Side-chain changes in a nanobody against a Selenomonas AP2 domain protein

A tryptophan on a helix, with an arginine one turn away, marks this site on an AP2 domain protein from Selenomonas. The binder is a nanobody. All structures and binding effects here are computed from modelled interfaces, and none is measured.

Target sequence: MMYEDEVGTVYYVAPDGKSAKGRLRYSVYYADQGQTPEVLIGAYPTKKDALDRLEAWARLYDWQRIE

Starting nanobody: QVQLVESGGGPVEAGGSLRLSCAASGRIAKIQLAAWFRQAPGKEREFLSVLTVLDGSASIADSVKGRFTMSRDPAKITVYLQMNGLKPEDTAVYYCAALYSDDLSIASRPEAYNDWGQGTQVTVSS

Co-folded model of the target and the binder:
């Protein structure tokens, strides 16, 4: 699941470190065209938490879903 | 980075109204909370209101509750402070600020905020 804004920045969820119990954490990342991805916001305890945030932002800023 | 620019300040008579705007540019998707503060001469910055960008909900400080309201533009790059029933003691520089965390428990602390505007002067005459 990936979104793109009007200037071509892409947004997606990917792993970002681990909890103290070793479970993966997840963040929303962004990548400008031709640039290395960076964390936008996170880290969240579950992939669902991060995906819910990504979808909420995409609705707020009217980002386009891409694959 | 995020850049914030306040506007809409100026002179106003007591009892009057003003609407302040804060336009954001740059990496605006980082902004989770937007807030208004003010600073009168010789005083520390005073928290006025905070808005959760994601859902548009806002909290208003007790000192201005009932007179001030905070909202955002549907386009999401501008937030507003509507000020009604203005008094001479509302005279101050008004600042907007952006916080990259959605933690409301720190929202009243100026030191928590990541970016600040330059401020807009509001002067209320009697």
């Amino acid at each position: 699941m990936m979104y793109e804004d009007e200037v071509g920045t892409v947004y997606y969820v990917a792993p970002d470190g681990k909890s103290a119990k070793g479970r993966l954490r997840y963040s929303v990342y962004y990548a400008d065209q031709g640039q290395t991805p960076e964390v936008l916001i996170g880290a969240y305890p579950t992939k669902k938490d991060a995906l819910d945030r990504l979808e909420a932002w995409a609705r707020l800023y009217d980002w386009q879903r891409i694959e | 980075q995020v850049q914030l620019v306040e506007s809409g300040g100026g002179p106003v008579e007591a009892g009057g109204s003003l609407r302040l705007s804060c336009a954001a540019s740059g990496r605006i998707a980082k902004i989770q909370l937007a807030a208004w503060f003010r600073q009168a001469p010789g005083k520390e910055r005073e928290f006025l209101s905070v808005l959760t960008v994601l859902d548009g909900s806002a909290s208003i400080a007790d000192s201005v509750k009932g007179r001030f309201t905070m909202s955002r533009d549907p386009a999401k790059i501008t937030v507003y402070l509507q000020m009604n029933g203005l008094k001479p003691e509302d005279t101050a520089v008004y600042y907007c600020a952006a916080l990259y965390s959605d933690d409301l428990s720190i929202a009243s602390r100026p030191e928590a905020y990541n970016d600040w505007g330059q401020g807009t002067q509001v002067t209320v005459s009697s």

Numbering runs sequentially along each chain, without an antibody scheme. Every change is made in the nanobody and compared with the working design, the best so far, which at first is the starting sequence.

1. Does tyrosine in place of Arg27 improve binding? Result: No, predicted binding declines. Arg27, in CDR1, lies against the target's Tyr30 and forms a salt bridge with its Asp32. Tyrosine has no positive charge to offer that aspartate, a plausible cause, though the variant cannot be placed reliably on the target.

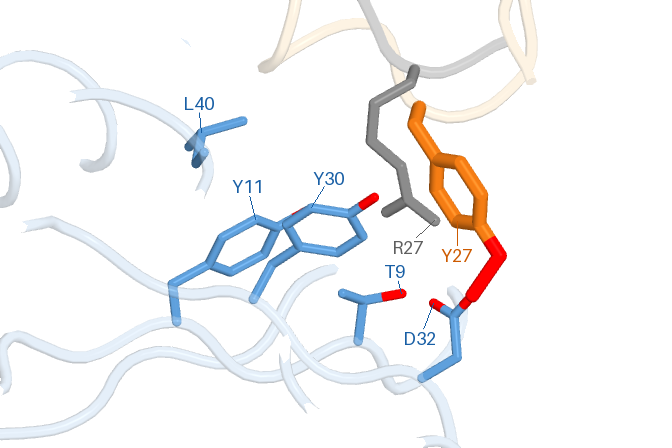
Tyrosine in place of Arg27 near the target's Tyr30 and Asp32, with the old side chain gray, the new one orange and target residues blue. The close-ups each come from a single predicted structure, whose polar contacts are dashed; the text counts only contacts that most of the models share.

2. Does glutamine in place of Arg27 give the target a stronger partner? Result: No, a weaker one is predicted. Glutamine can donate hydrogen bonds, but it is shorter and neutral. Its position is uncertain, yet polarity alone seems a poor substitute for the salt bridge.

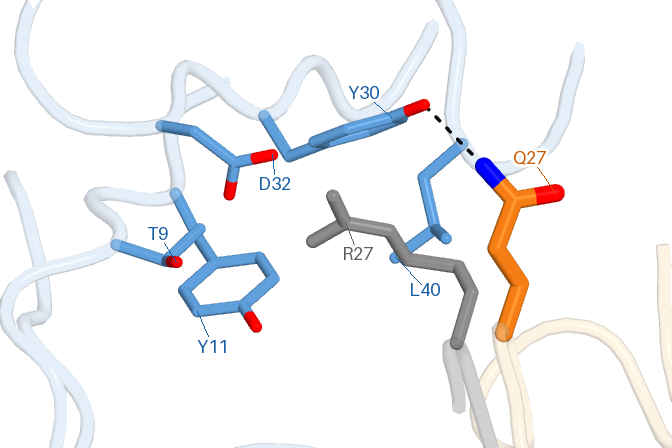
Glutamine in place of Arg27, with the target's Tyr30 and Asp32.

3. Is threonine in place of Leu54 likely to harm binding? Result: Yes, harm is predicted. Leu54, in CDR2, rests on Ala56 and Trp57 of the target helix. No dependable structure emerges, but the smaller, more polar threonine probably covers this nonpolar surface less well.

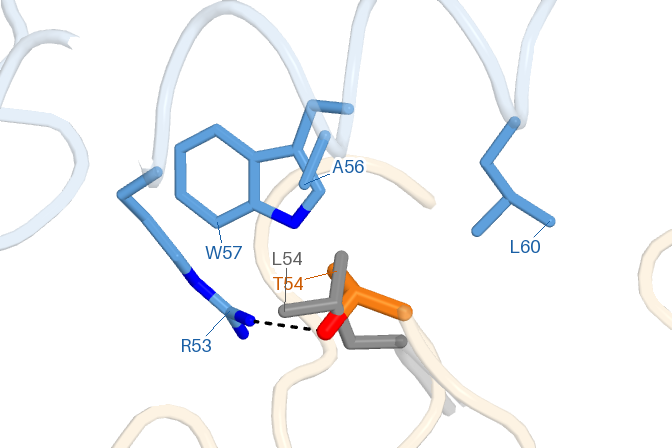
Threonine in place of Leu54, with the target's Ala56 and Trp57.

4. Does binding go up, go down or stay flat with histidine in place of Tyr100? Result: Flat, by prediction. Tyr100, in CDR3, only grazes the target's Ile41, so another ring may have little to disturb. The histidine's contacts are unresolved, and tyrosine stays.

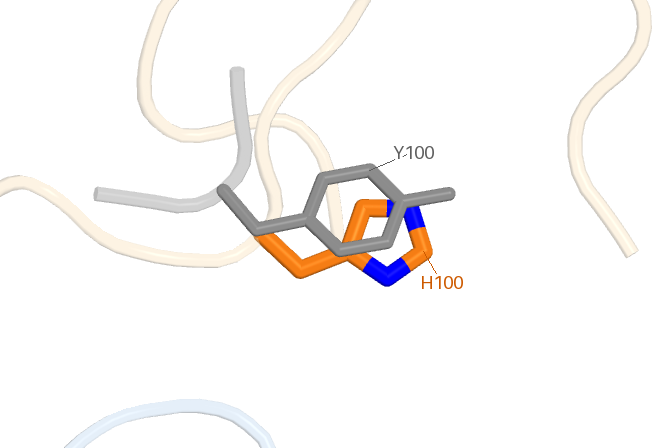
Histidine in place of Tyr100, with no target residue near enough to draw.

5. Is proline in place of Asp102 favourable for binding? Result: It is predicted to be unfavourable. Asp102, in CDR3, forms a salt bridge with the target's Arg53. Proline removes the charge and constrains the backbone, and without a trustworthy structure either could be responsible.

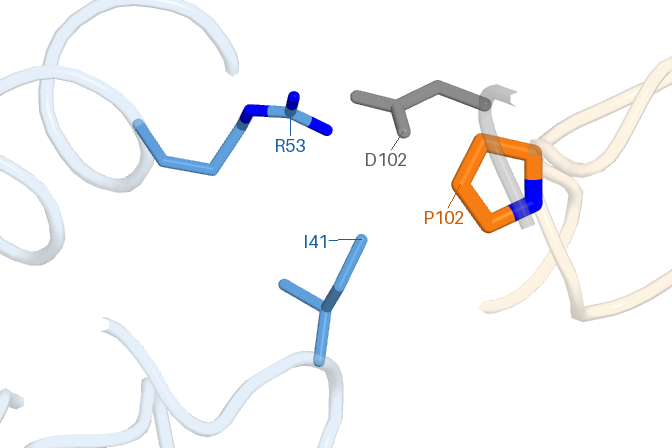
Proline in place of Asp102, with the target's Ile41 and Arg53.

6. Would the nanobody bind better or worse with tyrosine in place of Ala29 and methionine in place of Ile31? Result: Worse, the prediction suggests. In CDR1, Ala29 touches the target's Leu40 and Trp63, while Ile31 just brushes its Trp57. The new arrangement is uncertain, and neither change can be blamed individually.

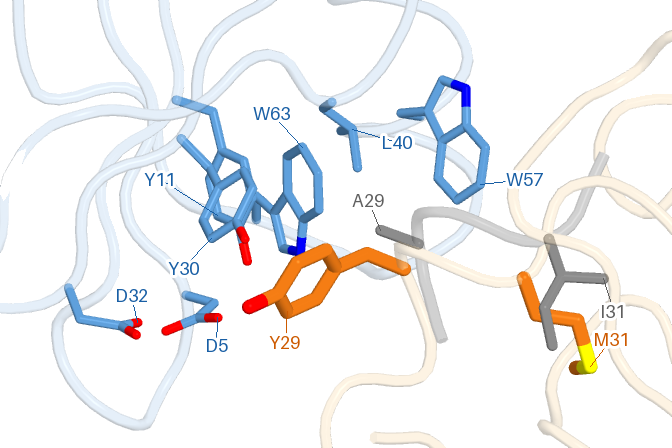
Tyrosine in place of Ala29 and methionine in place of Ile31, with the target's Leu40, Trp57 and Trp63.

7. Does proline in place of Arg27 improve binding? Result: No, computed binding declines. Proline has neither the length nor the charge to pair with the target's Asp32. It may also strain CDR1, though the modelled complex is too uncertain to tell.

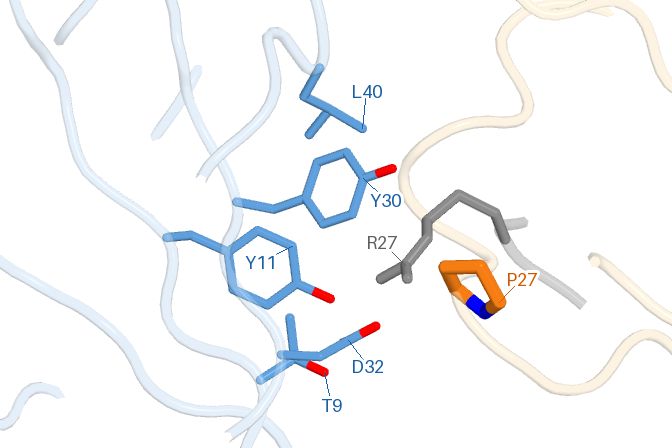
Proline in place of Arg27, with the target's Tyr30 and Asp32.

8. Do leucine in place of Ala29 and alanine in place of Gln32 make a stronger partner? Result: No, a weaker one is expected. The nanobody's Gln32, in CDR1, lies against the target's Ile41 and Trp57. Shortening it could cost that packing, but leucine could also fit poorly by the target's Leu40. No reliable structure settles the matter.

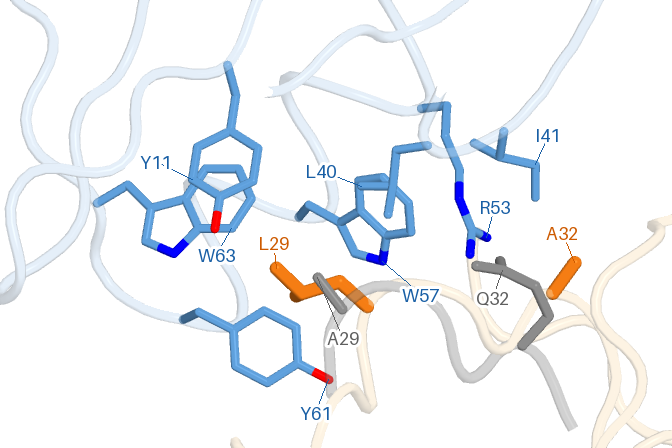
Leucine in place of Ala29 and alanine in place of Gln32, with the target's Leu40, Ile41, Trp57 and Trp63.

9. Is asparagine in place of Asp102 likely to harm binding? Result: Yes, it is predicted to be harmful. Asparagine keeps nearly the shape of aspartate but drops the charge. Although its placement is unsettled, this points to the salt bridge with the target's Arg53, and fits the proline result too.

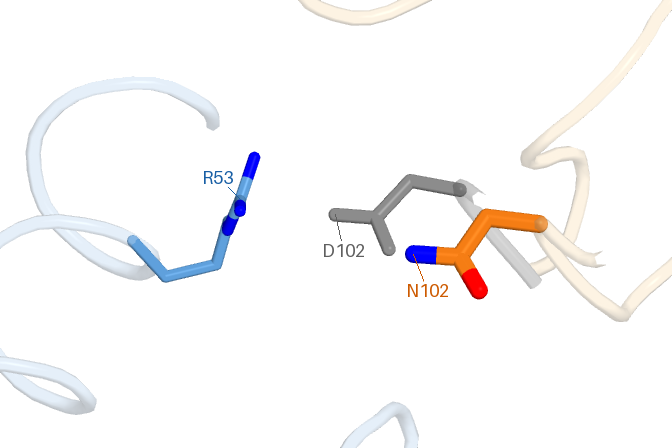
Asparagine in place of Asp102, with the target's Arg53.

10. Is binding up, down or flat with methionine in place of Arg27? Result: Down, as modelled. Methionine resembles arginine's long, flexible stem without its charged tip. Its contacts are unknown, but every replacement so far lacks a positive charge for the target's Asp32, the simplest shared explanation.

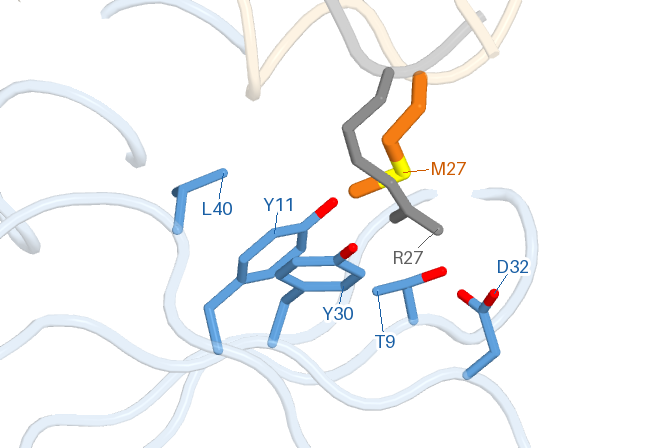
Methionine in place of Arg27, with the target's Tyr30 and Asp32.

11. Are isoleucine in place of Ala29 and methionine in place of Gln32 favourable or unfavourable? Result: Neither; the pair looks neutral in the prediction. Both are nonpolar, like the target's Leu40 and Ile41 nearby. With no firm structure, both may be tolerated or their effects may cancel. Neither is kept.

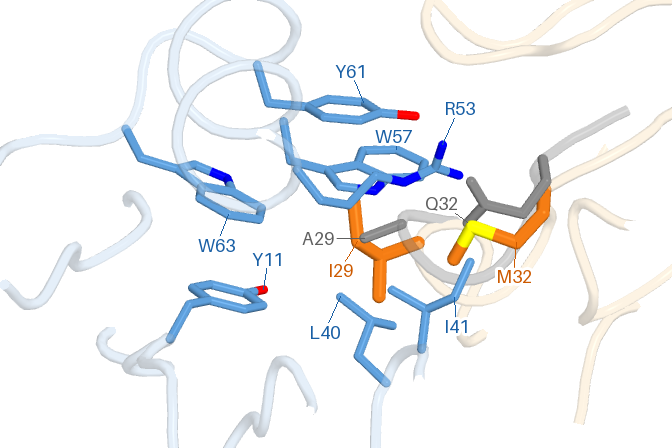
Isoleucine in place of Ala29 and methionine in place of Gln32, with the target's Leu40, Ile41, Trp57 and Trp63.

12. Would binding be better or worse with tyrosine in place of Arg27 and lysine in place of Ile28? Result: Worse, by prediction. Ile28, in CDR1, leans on the target's Tyr61, and lysine brings a charge to that contact. The variant has no clear placement, and since Tyr27 already fares worse alone, lysine's share is unknown.

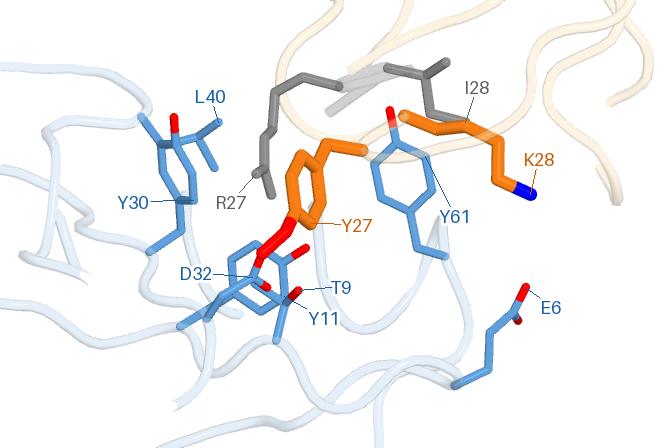
Tyrosine in place of Arg27 and lysine in place of Ile28, with the target's Tyr30, Asp32 and Tyr61.

13. Does glutamate in place of Tyr100 improve binding? Result: No, modelled binding declines. Tyrosine's faint contact with the target's Ile41 does not explain this, and glutamate's contacts are undetermined. Since histidine is tolerated, a ring may help shape CDR3.

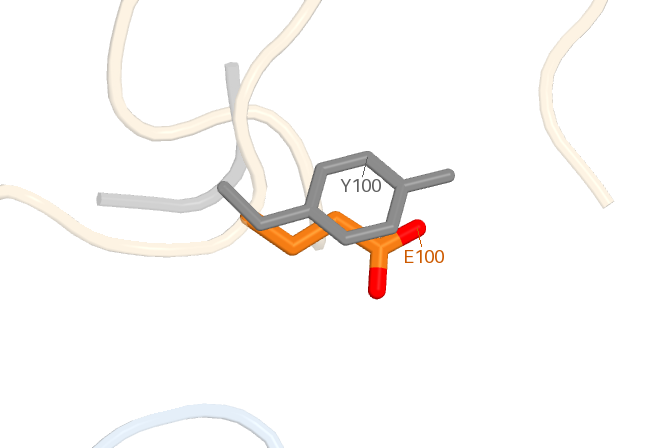
Glutamate in place of Tyr100, with no target residue near enough to draw.

14. Does phenylalanine in place of Ala29 give the target a stronger partner? Result: Yes, a stronger one is predicted. Alanine touches the target's Leu40 and Trp63; phenylalanine keeps both and reaches its Tyr11, Tyr30 and Tyr61. The ring appears to fill an aromatic pocket, outweighing the loss of Arg27's packing on the target's Tyr30. The similar tyrosine in trial 6 may have suffered from its hydroxyl or from the accompanying Met31. Phe29 joins the working design.

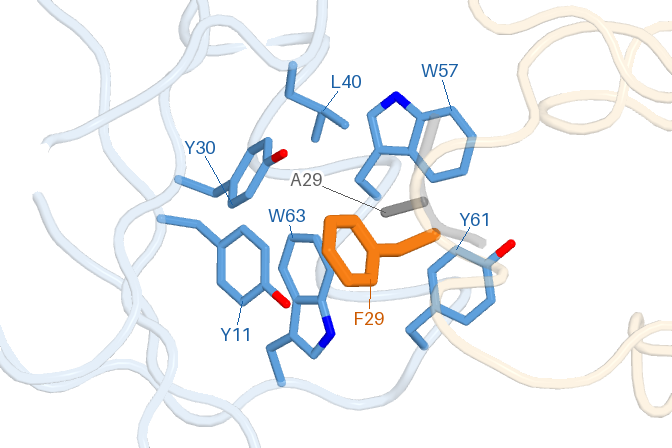
Phenylalanine in place of Ala29, with the target's Tyr11, Tyr30, Leu40, Tyr61 and Trp63.

15. Is arginine in place of Tyr100 likely to harm binding? Result: Yes, the predicted harm is large. Tyr100 now skims the target's Leu40 and Ile41, too little contact to account for the drop, and the variant yields no convincing complex. Either charge seems less welcome here than a largely neutral ring.

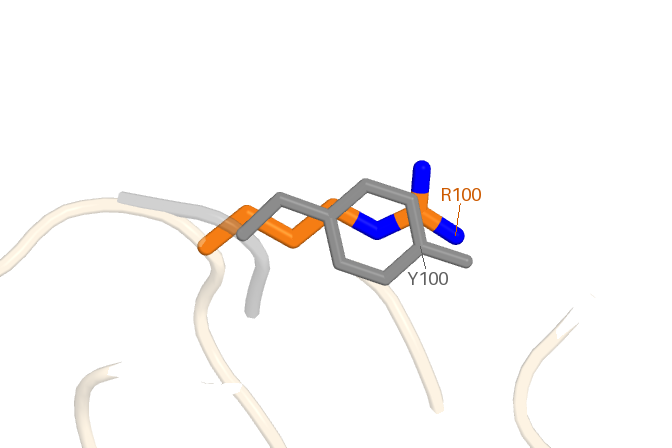
Arginine in place of Tyr100, with no target residue near enough to draw.

16. Is binding up, down or flat with leucine in place of Lys30? Result: The prediction is down. Lys30, in CDR1, lightly touches the target's Tyr30 and Leu40. Leucine settles against that tyrosine, but neighbouring Phe29 loses the target's Tyr61 and Trp63. The local gain apparently costs more in the pocket, so lysine stays.

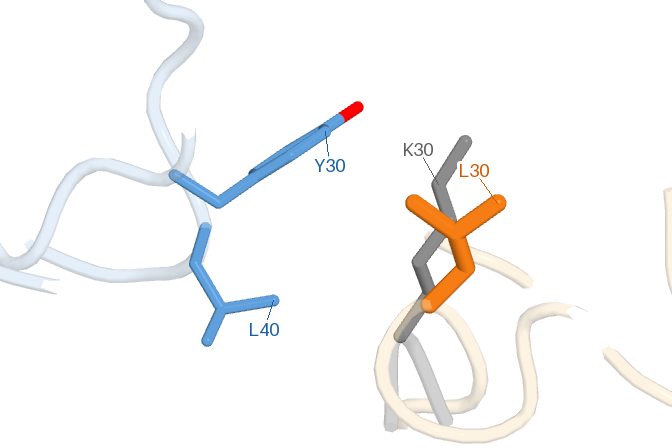
Leucine in place of Lys30, with the target's Tyr30 and Leu40.

17. Is tyrosine in place of Leu54 favourable for binding? Result: Strongly favourable, by prediction. Leu54 by now touches the target's Arg53, Ala56 and Trp57, and tyrosine meets the same residues. Its broad ring may cover the helix better, consistent with the decline for the smaller threonine. The backbone of Phe29 also gains a hydrogen bond to the target's Trp57. Tyr54 is carried forward.

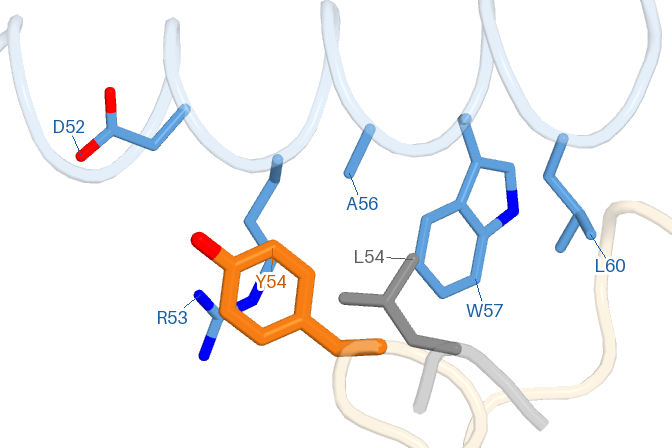
Tyrosine in place of Leu54, with the target's Arg53, Ala56 and Trp57.

18. Would the nanobody bind better or worse with threonine in place of Ile28 and leucine in place of Lys30? Result: Better, as computed. Ile28 both packs against the target's Tyr61 and hydrogen-bonds to it through the backbone; threonine keeps only the bond. Position 30 trades the target's Leu40 for its Tyr30, and this time Phe29 keeps its pocket contacts. The smaller threonine may let the loop accommodate leucine, but Tyr54 is also new since trial 16, so neither change earns separate credit. Both are kept.

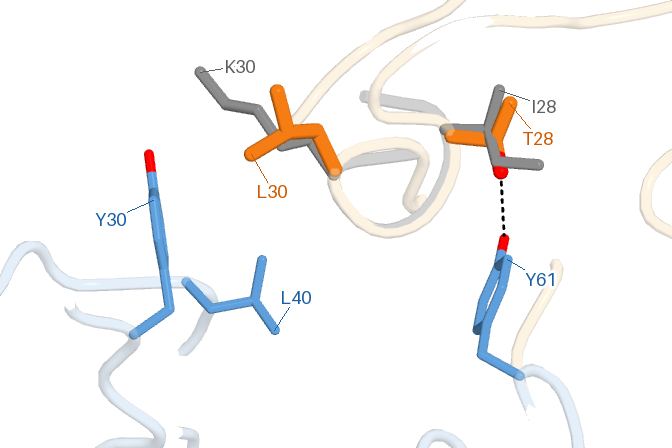
Threonine in place of Ile28 and leucine in place of Lys30, with the target's Tyr30, Leu40 and Tyr61.

The best design overall carries Thr28, Phe29, Leu30 and Tyr54. It is predicted to bind far better than the starting nanobody, and its interface is modelled with confidence.

Final nanobody: QVQLVESGGGPVEAGGSLRLSCAASGRTFLIQLAAWFRQAPGKEREFLSVLTVYDGSASIADSVKGRFTMSRDPAKITVYLQMNGLKPEDTAVYYCAALYSDDLSIASRPEAYNDWGQGTQVTVSS

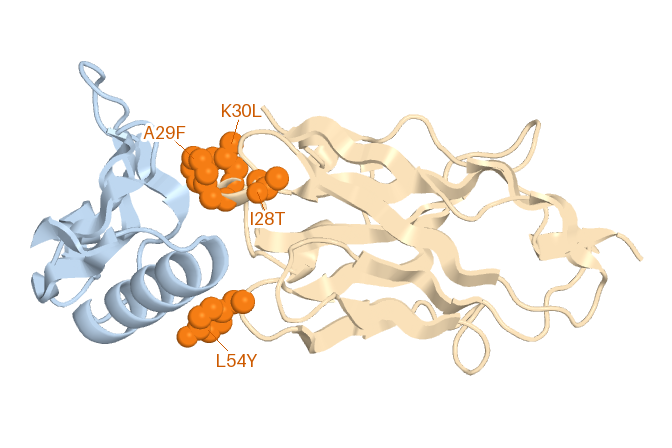
The final complex, with the target pale blue, the nanobody pale orange and side chains that differ from the start as orange spheres.

For this target, the predictions favor two aromatic anchors and two salt bridges. Phenylalanine at nanobody position 29 fills the pocket formed by the target's Tyr11, Tyr30, Leu40, Tyr61 and Trp63, while tyrosine at 54 covers its Arg53, Ala56 and Trp57. Arginine at 27 pairs with the target's Asp32, and aspartate at 102 with its Arg53. In support, the nanobody's Gln32 and Val53 lie against the target's Trp57, and Thr28 with Leu30 is favored as a pair alongside Tyr54.

The predictions argue against removing the charge at 27 or 102, placing a small polar residue at 54, or swapping the ring at 100 for a charged side chain. They also caution against extra packing in CDR1 that costs Phe29 its pocket contacts.